Mutating a minibinder against a Cellulomonas HD domain-containing protein

Our target is an HD domain-containing protein from Cellulomonas.

Target sequence: MPLPDLREAGALHDLGVIRTDQLPDLAARWLAADVVDSEAVRLLAGHARQDPEAIERLMRDALHEAQVEPLQGPSAAREVVLEHVSARWRLDHDTRGAVALLARLGESRPDLHLDEFIGLDDEWTGGWGRLAREVEAAAETTLSRSLPGS

Starting binder: SERKRELYLELRAIARDTLDRLPRTDDREEIIRIAEAAIERVSRIDHPDAPYMIQFYRRVIEAARA

The predicted pose of the binder on its target:
């Protein structure tokens, strides 16, 4: 998983791109990289993953202690999502999983304008449209285009 | 745009209806009729995915004729 900063991680978690059980490992990575250090981040890094309510409280505390401001509007959220998911994809090469995640988000958040991924996921799942090989190639092209400097 | 999304949802509705009907028959002529009707419905929708759906239904017709 790529290493987002605290503000990006908060937004990605709110959008369901980062799961609650992934937050303790993320906090440990922030401490190891010496980029974020606070009491809440230290507690989060050491927390057992079996208590999601506590993990979520510690994440809120970490954001509050860092005085993190929310992302401004759906364009910023879209950019953070696409950069993170594409970076994850370049590391794990899971094209199907990346498209499925973005399609789910496109269904729940029309304001992020992710309809292209809804279409790709539908072709894969429903079997209507292009051949599976062609859908995969189109998805790889689309994910590659979503990153700056791609 | 919201209009482009609305048109896509119409395409999805056609696809779901058609894919539900196709497995219920092994009659080649019925398969062709279902696919041809789908092509006609899809051709009225100005959306970038429409050509991909039309090519899919053409492959269905070709397979039914073989």
């Amino acid at each position: 998983m790529p290493l987002p900063d605290l503000r990006e991680a908060g937004a990605l978690h709110d959008l369901g791109v980062i799961r609650t059980d992934q937050l303790p490992d993320l906090a440990a990575r922030w401490l190891a990289a010496d980029v974020v250090d606070s009491e809440a981040v230290r507690l989060l890094a050491g927390h057992a993953r079996q208590d999601p309510e506590a993990i979520e409280r510690l994440m809120r505390d970490a954001l509050h202690e860092a005085q993190v401001e929310p992302l401004q509007g759906p364009s910023a959220a879209r950019e953070v999502v696409l950069e993170h998911v594409s970076a994850r994809w370049r590391l794990d090469h899971d094209t199907r999983g990346a498209v499925a995640l973005l399609a789910r988000l496109g269904e729940s958040r029309p304001d992020l304008h992710l309809d292209e991924f809804i279409g790709l996921d539908d072709e894969w799942t429903g079997g209507w449209g292009r051949l599976a090989r062609e859908v995969e190639a189109a998805a790889e092209t689309t994910l590659s285009r979503s990153l700056p400097g791609s | 745009s919201e209009r482009k999304r609305e048109l896509y949802l119409e395409l999805r509705a056609i696809a779901r209806d058609t894919l539900d009907r196709l497995p219920r028959t092994d009659d080649r002529e019925e398969i062709i009729r279902i696919a041809e009707a789908a092509i006609e419905r899809v051709s009225r929708i100005d959306h970038p995915d429409a050509p991909y759906m039309i090519q899919f239904y053409r492959r269905v017709i070709e397979a039914a004729r073989a």

Every structure and binding outcome here is a computed prediction, with no measurement behind it.

Variant 1. We begin with F56Y, in the binder's third helix, where phenylalanine rests against target W128 and G129. Predicted binding is far weaker, and we keep the starting design as our baseline. The variant cannot be placed reliably on the target, perhaps because this spot has no room for an added hydroxyl.

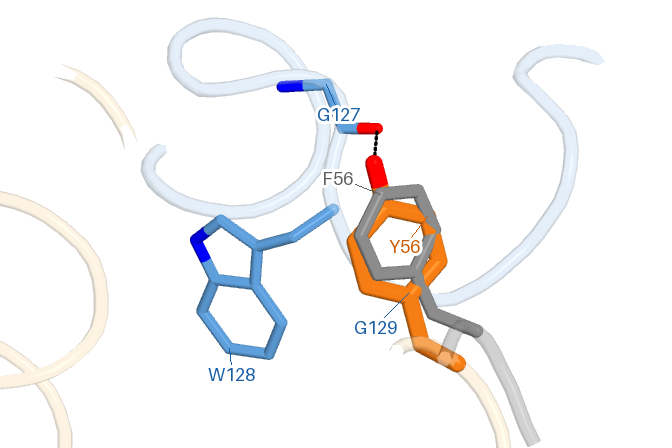
F56Y beside target G127, W128 and G129, with the old side chain gray, the new one orange and target residues blue. The close-ups each come from a single predicted structure, whose polar contacts are dashed; the description keeps to bonds found in a majority of the models.

Variant 2. P23G replaces a first-helix proline that has no lasting contact with the target. The result is weaker predicted binding, with an uncertain binding geometry. Contacts do not explain this, though a flexible glycine might loosen the binder's fold.

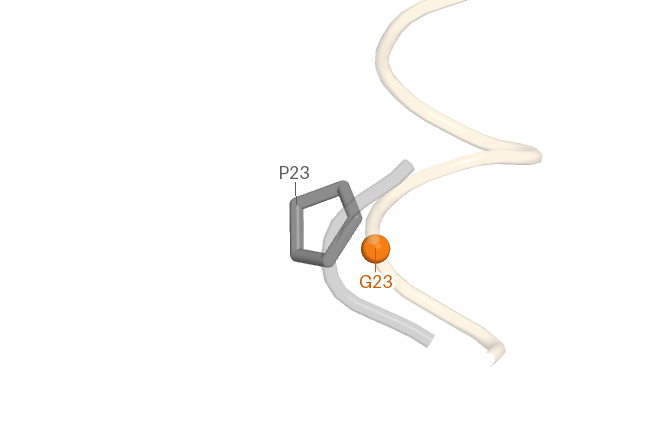
P23G, with no target residue near enough to draw.

Variant 3. D49F changes a third-helix aspartate that sits near another negative charge, target E123. Predicted binding is stronger, so this becomes the baseline. F49 lies against target G119, L120 and E123. Elsewhere, binder R5 gains a hydrogen bond to the backbone of target E107, and binder R59 meets target L131. The mutation probably trades charge repulsion for useful packing.

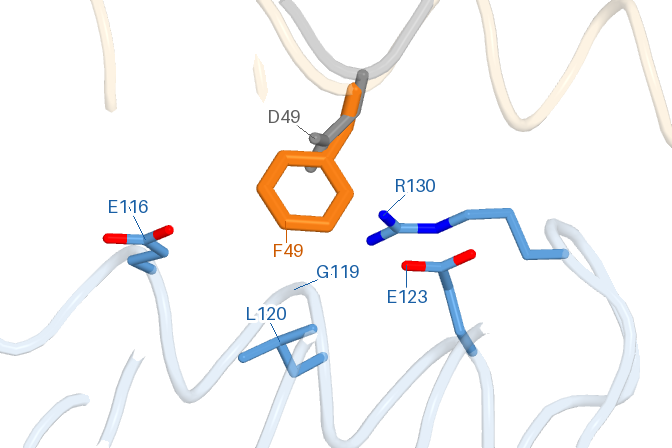
D49F with target E116, G119, L120, E123 and R130.

Variant 4. Now consider E29R/M53A/E62A. In the third helix, M53 touches target W128, while E62, like E29 in the second helix, has no regular target partner. Together they strengthen predicted binding, and all three are carried forward. A53 still touches W128, and the other two remain out of steady contact. The contacts offer no clear explanation, and we cannot credit any one mutation.

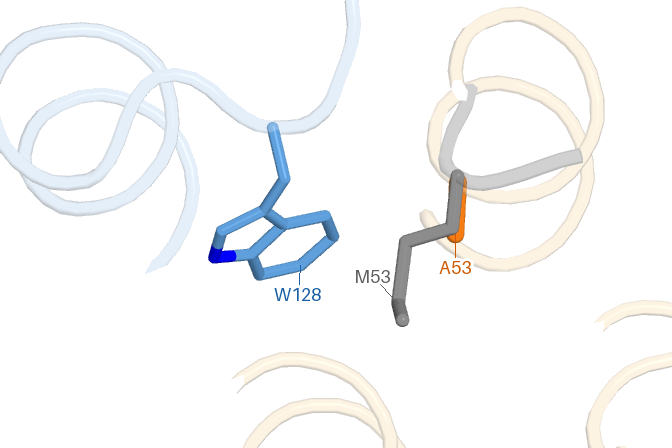
M53A next to target W128.

Variant 5. T18S removes a methyl group from a first-helix residue that does not consistently touch the target. Predicted binding is essentially unchanged, and the baseline keeps threonine. Serine finds no steady partner either, which suggests the methyl matters little.

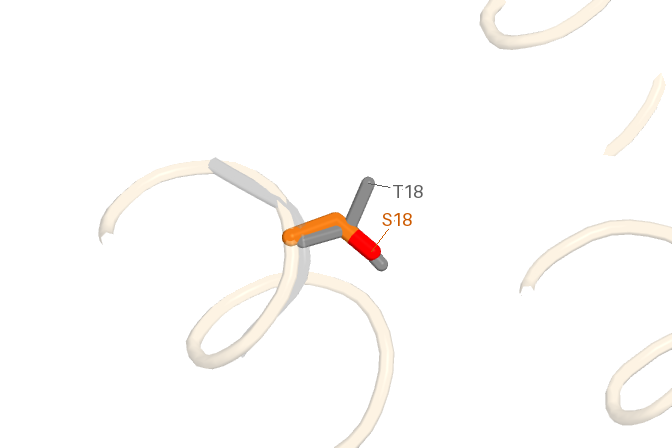
T18S, with no target residue in drawing range.

Variant 6. With R59L, we replace a third-helix arginine that hydrogen-bonds to the backbone of target G129 and leans on target L131. Predicted binding becomes much weaker. No dependable bound arrangement emerges, plausibly because leucine is shorter and its side chain cannot donate that hydrogen bond.

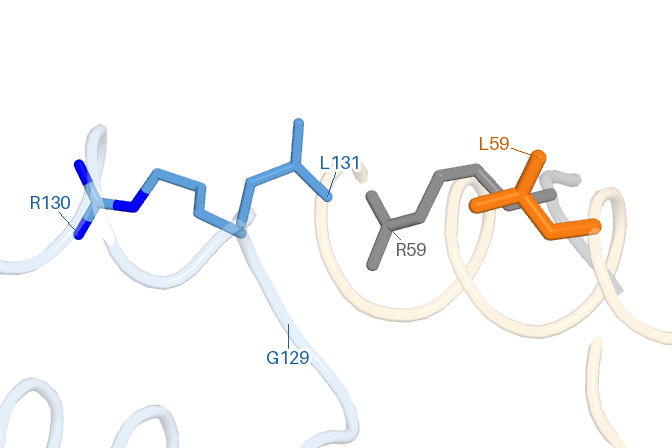
R59L near target G129, R130 and L131.

Variant 7. L19A shortens a first-helix leucine that lies against target W128. Here predicted binding is weaker than for the baseline. Alanine holds no steady contact, so leucine's extra length probably helps cover the tryptophan ring.

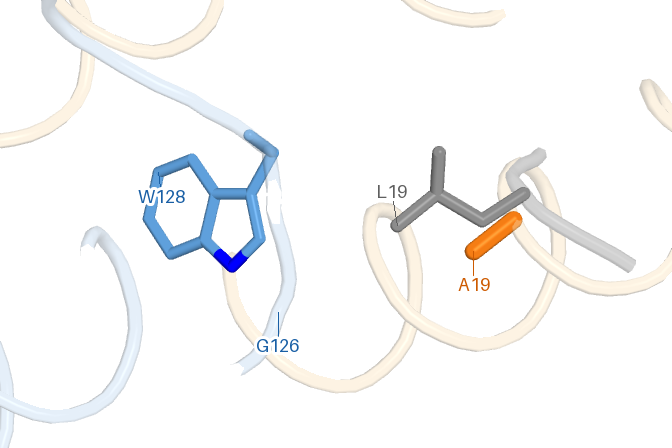
L19A with target G126 and W128.

Variant 8. F56L exchanges the ring that now touches target G127, W128 and G129 for a branched side chain. We get far weaker predicted binding and no trustworthy placement of the binder. Being hydrophobic seems insufficient here: a flat ring may fit this glycine-rich target loop better.

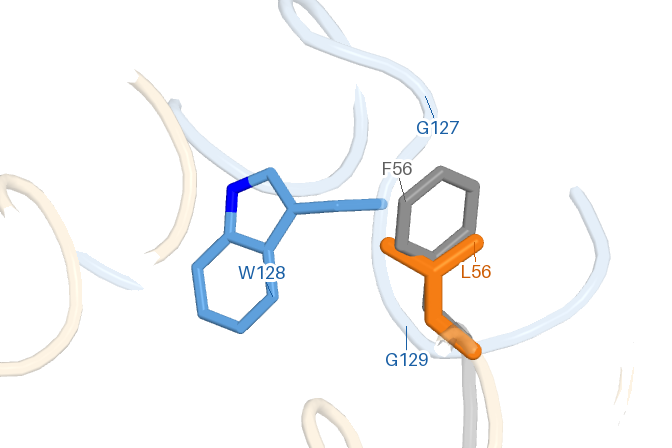
F56L at target G127, W128 and G129.

Variant 9. R5Y takes us to the first helix. In the baseline, R5 forms a salt bridge with target D115, rests against it and target P110, and hydrogen-bonds to the backbone of target G106. Predicted binding is much weaker. Tyrosine keeps only the P110 contact, so the loss of arginine's charge and hydrogen bonding is the likely cost.

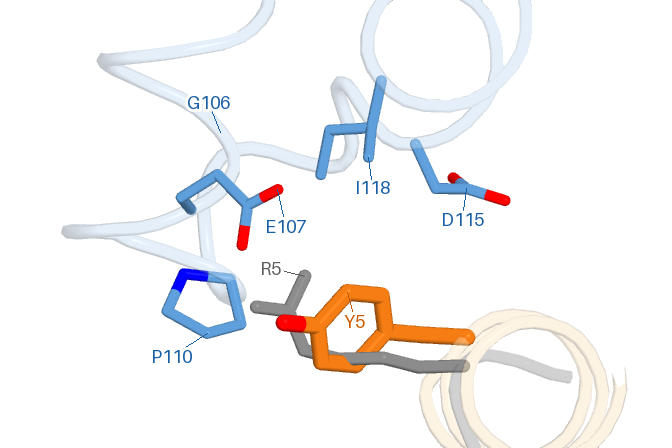
R5Y among target G106, E107, P110, D115 and I118.

Variant 10. F49V puts a smaller hydrophobic residue where phenylalanine spans target E116, G119, L120 and E123. This makes predicted binding far weaker. The binder shifts, and V49 meets target W128 and R130 instead. Binder Y8 trades its hydrogen bond with target D122 for bonds to E123 and the G119 backbone, while binder R5 and F56 lose their contacts with target P110 and G129, respectively. A broad side chain here may help hold the whole binder in register.

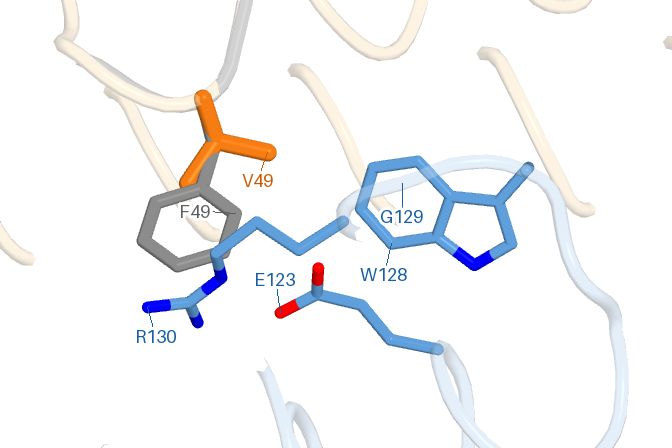
F49V with target E123, W128, G129 and R130, the old binder superimposed on the new pose.

Variant 11. R5F again replaces the arginine that engages target G106, P110 and D115. Predicted binding comes out far weaker. Phenylalanine touches target P110 and I118, but the salt bridge and backbone hydrogen bond are gone. With either aromatic residue, packing apparently cannot repay those losses.

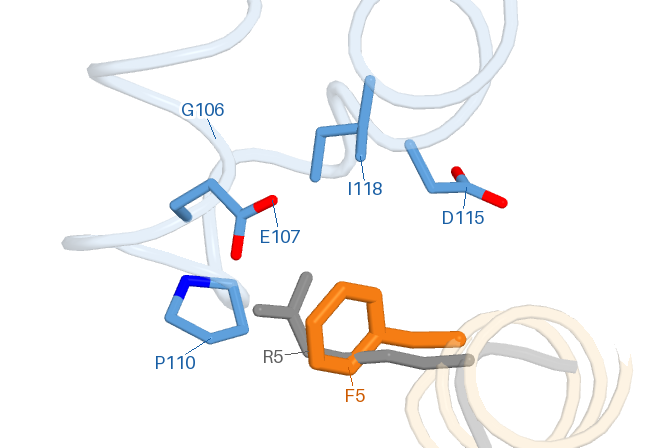
R5F alongside target G106, E107, P110, D115 and I118.

Variant 12. Y52D swaps a third-helix tyrosine lying against target R130 for an acid. Much weaker predicted binding follows, and the binder's position is unresolved. Although aspartate could in principle pair with arginine, it probably sacrifices the ring's packing and may be repelled by nearby target E123.

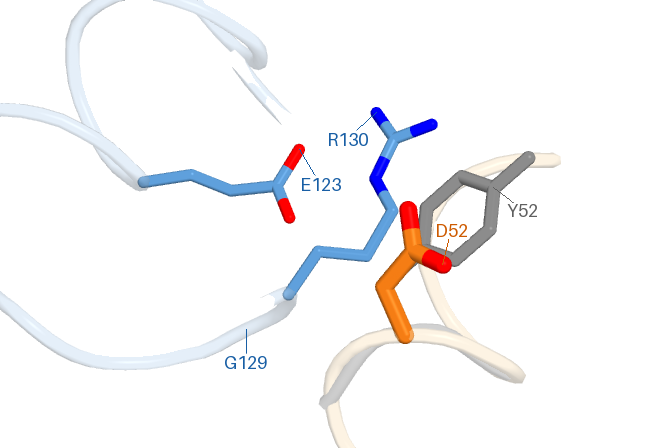
Y52D with target E123, G129 and R130, the variant superimposed on the earlier design's pose.

Variant 13. A15Y/L19F/F56H changes three binder residues around target W128, with F56 also touching target G127 and G129. Predicted binding is far weaker for the combination. Y15 contacts W128, F19 has no steady partner, and H56 touches W128 and G129 while hydrogen-bonding to the W128 backbone. The fit around the tryptophan may suffer despite that new bond, but we cannot single out one mutation.

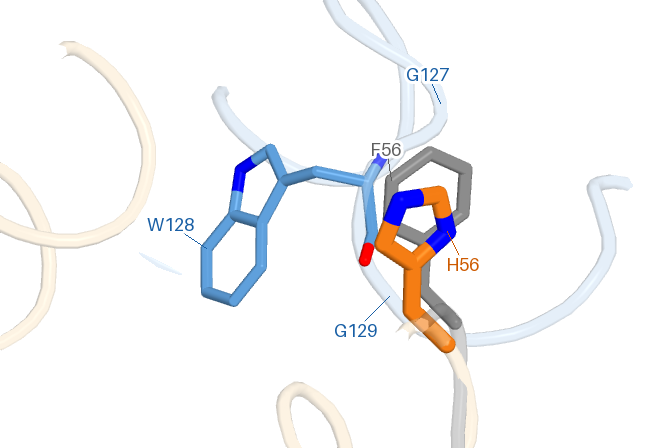
F56H beside target G127, W128 and G129.

Variant 14. L9F enlarges a first-helix leucine with no persistent target contact. Predicted binding grows stronger, and F9 joins the baseline. The ring reaches target I118, and the neighboring binder residue Y8 gains packing against target D122. The likely benefit is extra hydrophobic contact beside the existing interface.

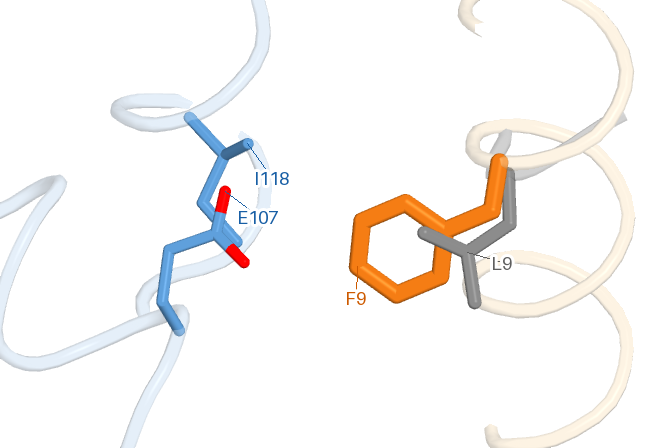
L9F near target E107 and I118.

Variant 15. R59K keeps the positive charge where arginine bonds to the backbone of target G129 and rests on target L131. Predicted binding is weaker, so arginine stays. Lysine only grazes L131 and lacks the hydrogen bond, and binder Y8 loses its packing against target D122. Together with R59L, this suggests the site needs arginine's reach and hydrogen-bonding group, beyond charge alone.

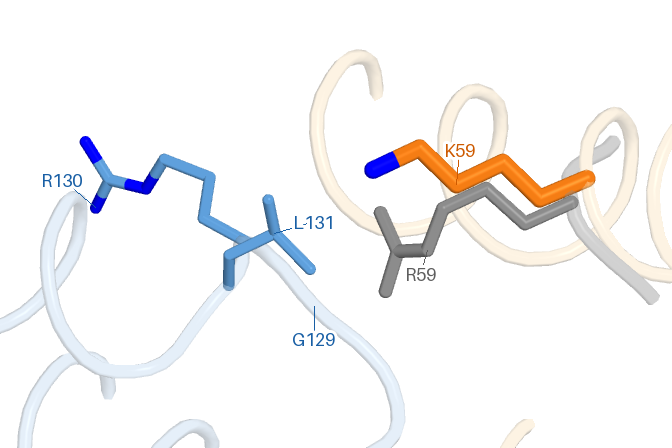
R59K with target G129, R130 and L131.

Variant 16. R12K/Y52H/F56Y alters both contacting helices. Binder R12 forms salt bridges with target E107 and D122 and touches W128, binder Y52 lies against target E123 and R130, and binder F56 meets target W128 and G129. Predicted binding ends up far weaker, with no reliable complex to inspect. F56Y was damaging alone on an earlier baseline and may be so here, which leaves the effects of the other two unknown.

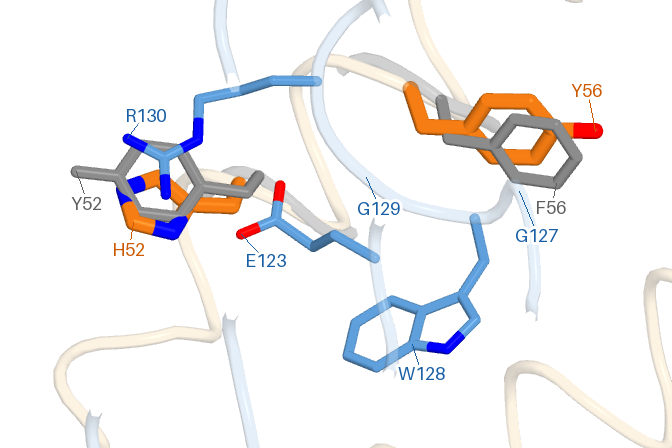
F56Y and Y52H among target E123, G127, W128, G129 and R130.

The best design overall is variant 14, which carries L9F/E29R/D49F/M53A/E62A. Its predicted binding is far stronger than that of the starting design, and its interface is modelled with confidence.

Final binder: SERKRELYFELRAIARDTLDRLPRTDDRREIIRIAEAAIERVSRIDHPFAPYAIQFYRRVIAAARA

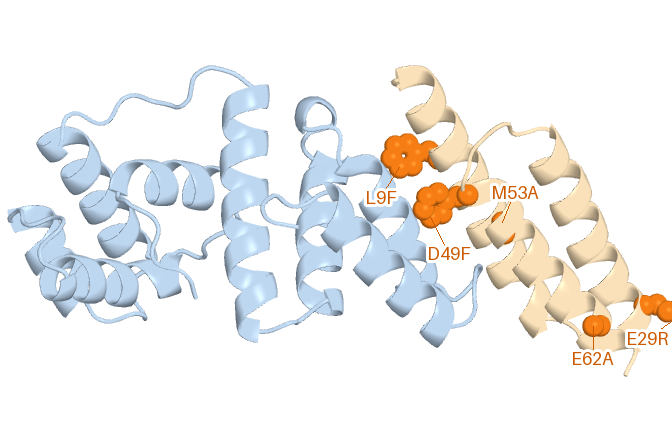
The final complex, with the target pale blue, the binder pale orange and side chains that differ from the start as orange spheres.

So what does this target want? On the binder's first helix, the predictions favor arginine at position 5, pairing with target D115 and bonding to the backbone of G106 and E107, and phenylalanine at 9, against target I118. Binder Y8 hydrogen-bonds to target D122, and binder R12 pairs with target E107 and D122, though neither was mutated alone. Binder A15 and L19 cover target W128, with leucine preferred over alanine at 19.

On the third helix, they favor phenylalanine at 49 against the target helix, tyrosine at 52 against target E123 and R130, phenylalanine at 56 on target W128 and G129, and arginine at 59 reaching the G129 backbone.

They argue against aromatic residues at binder position 5, glycine at 23, aspartate or valine at 49, and aspartate at 52. Even close substitutes deserve caution: tyrosine or leucine at 56 weakens predicted binding, and so does lysine at 59, where leucine costs still more.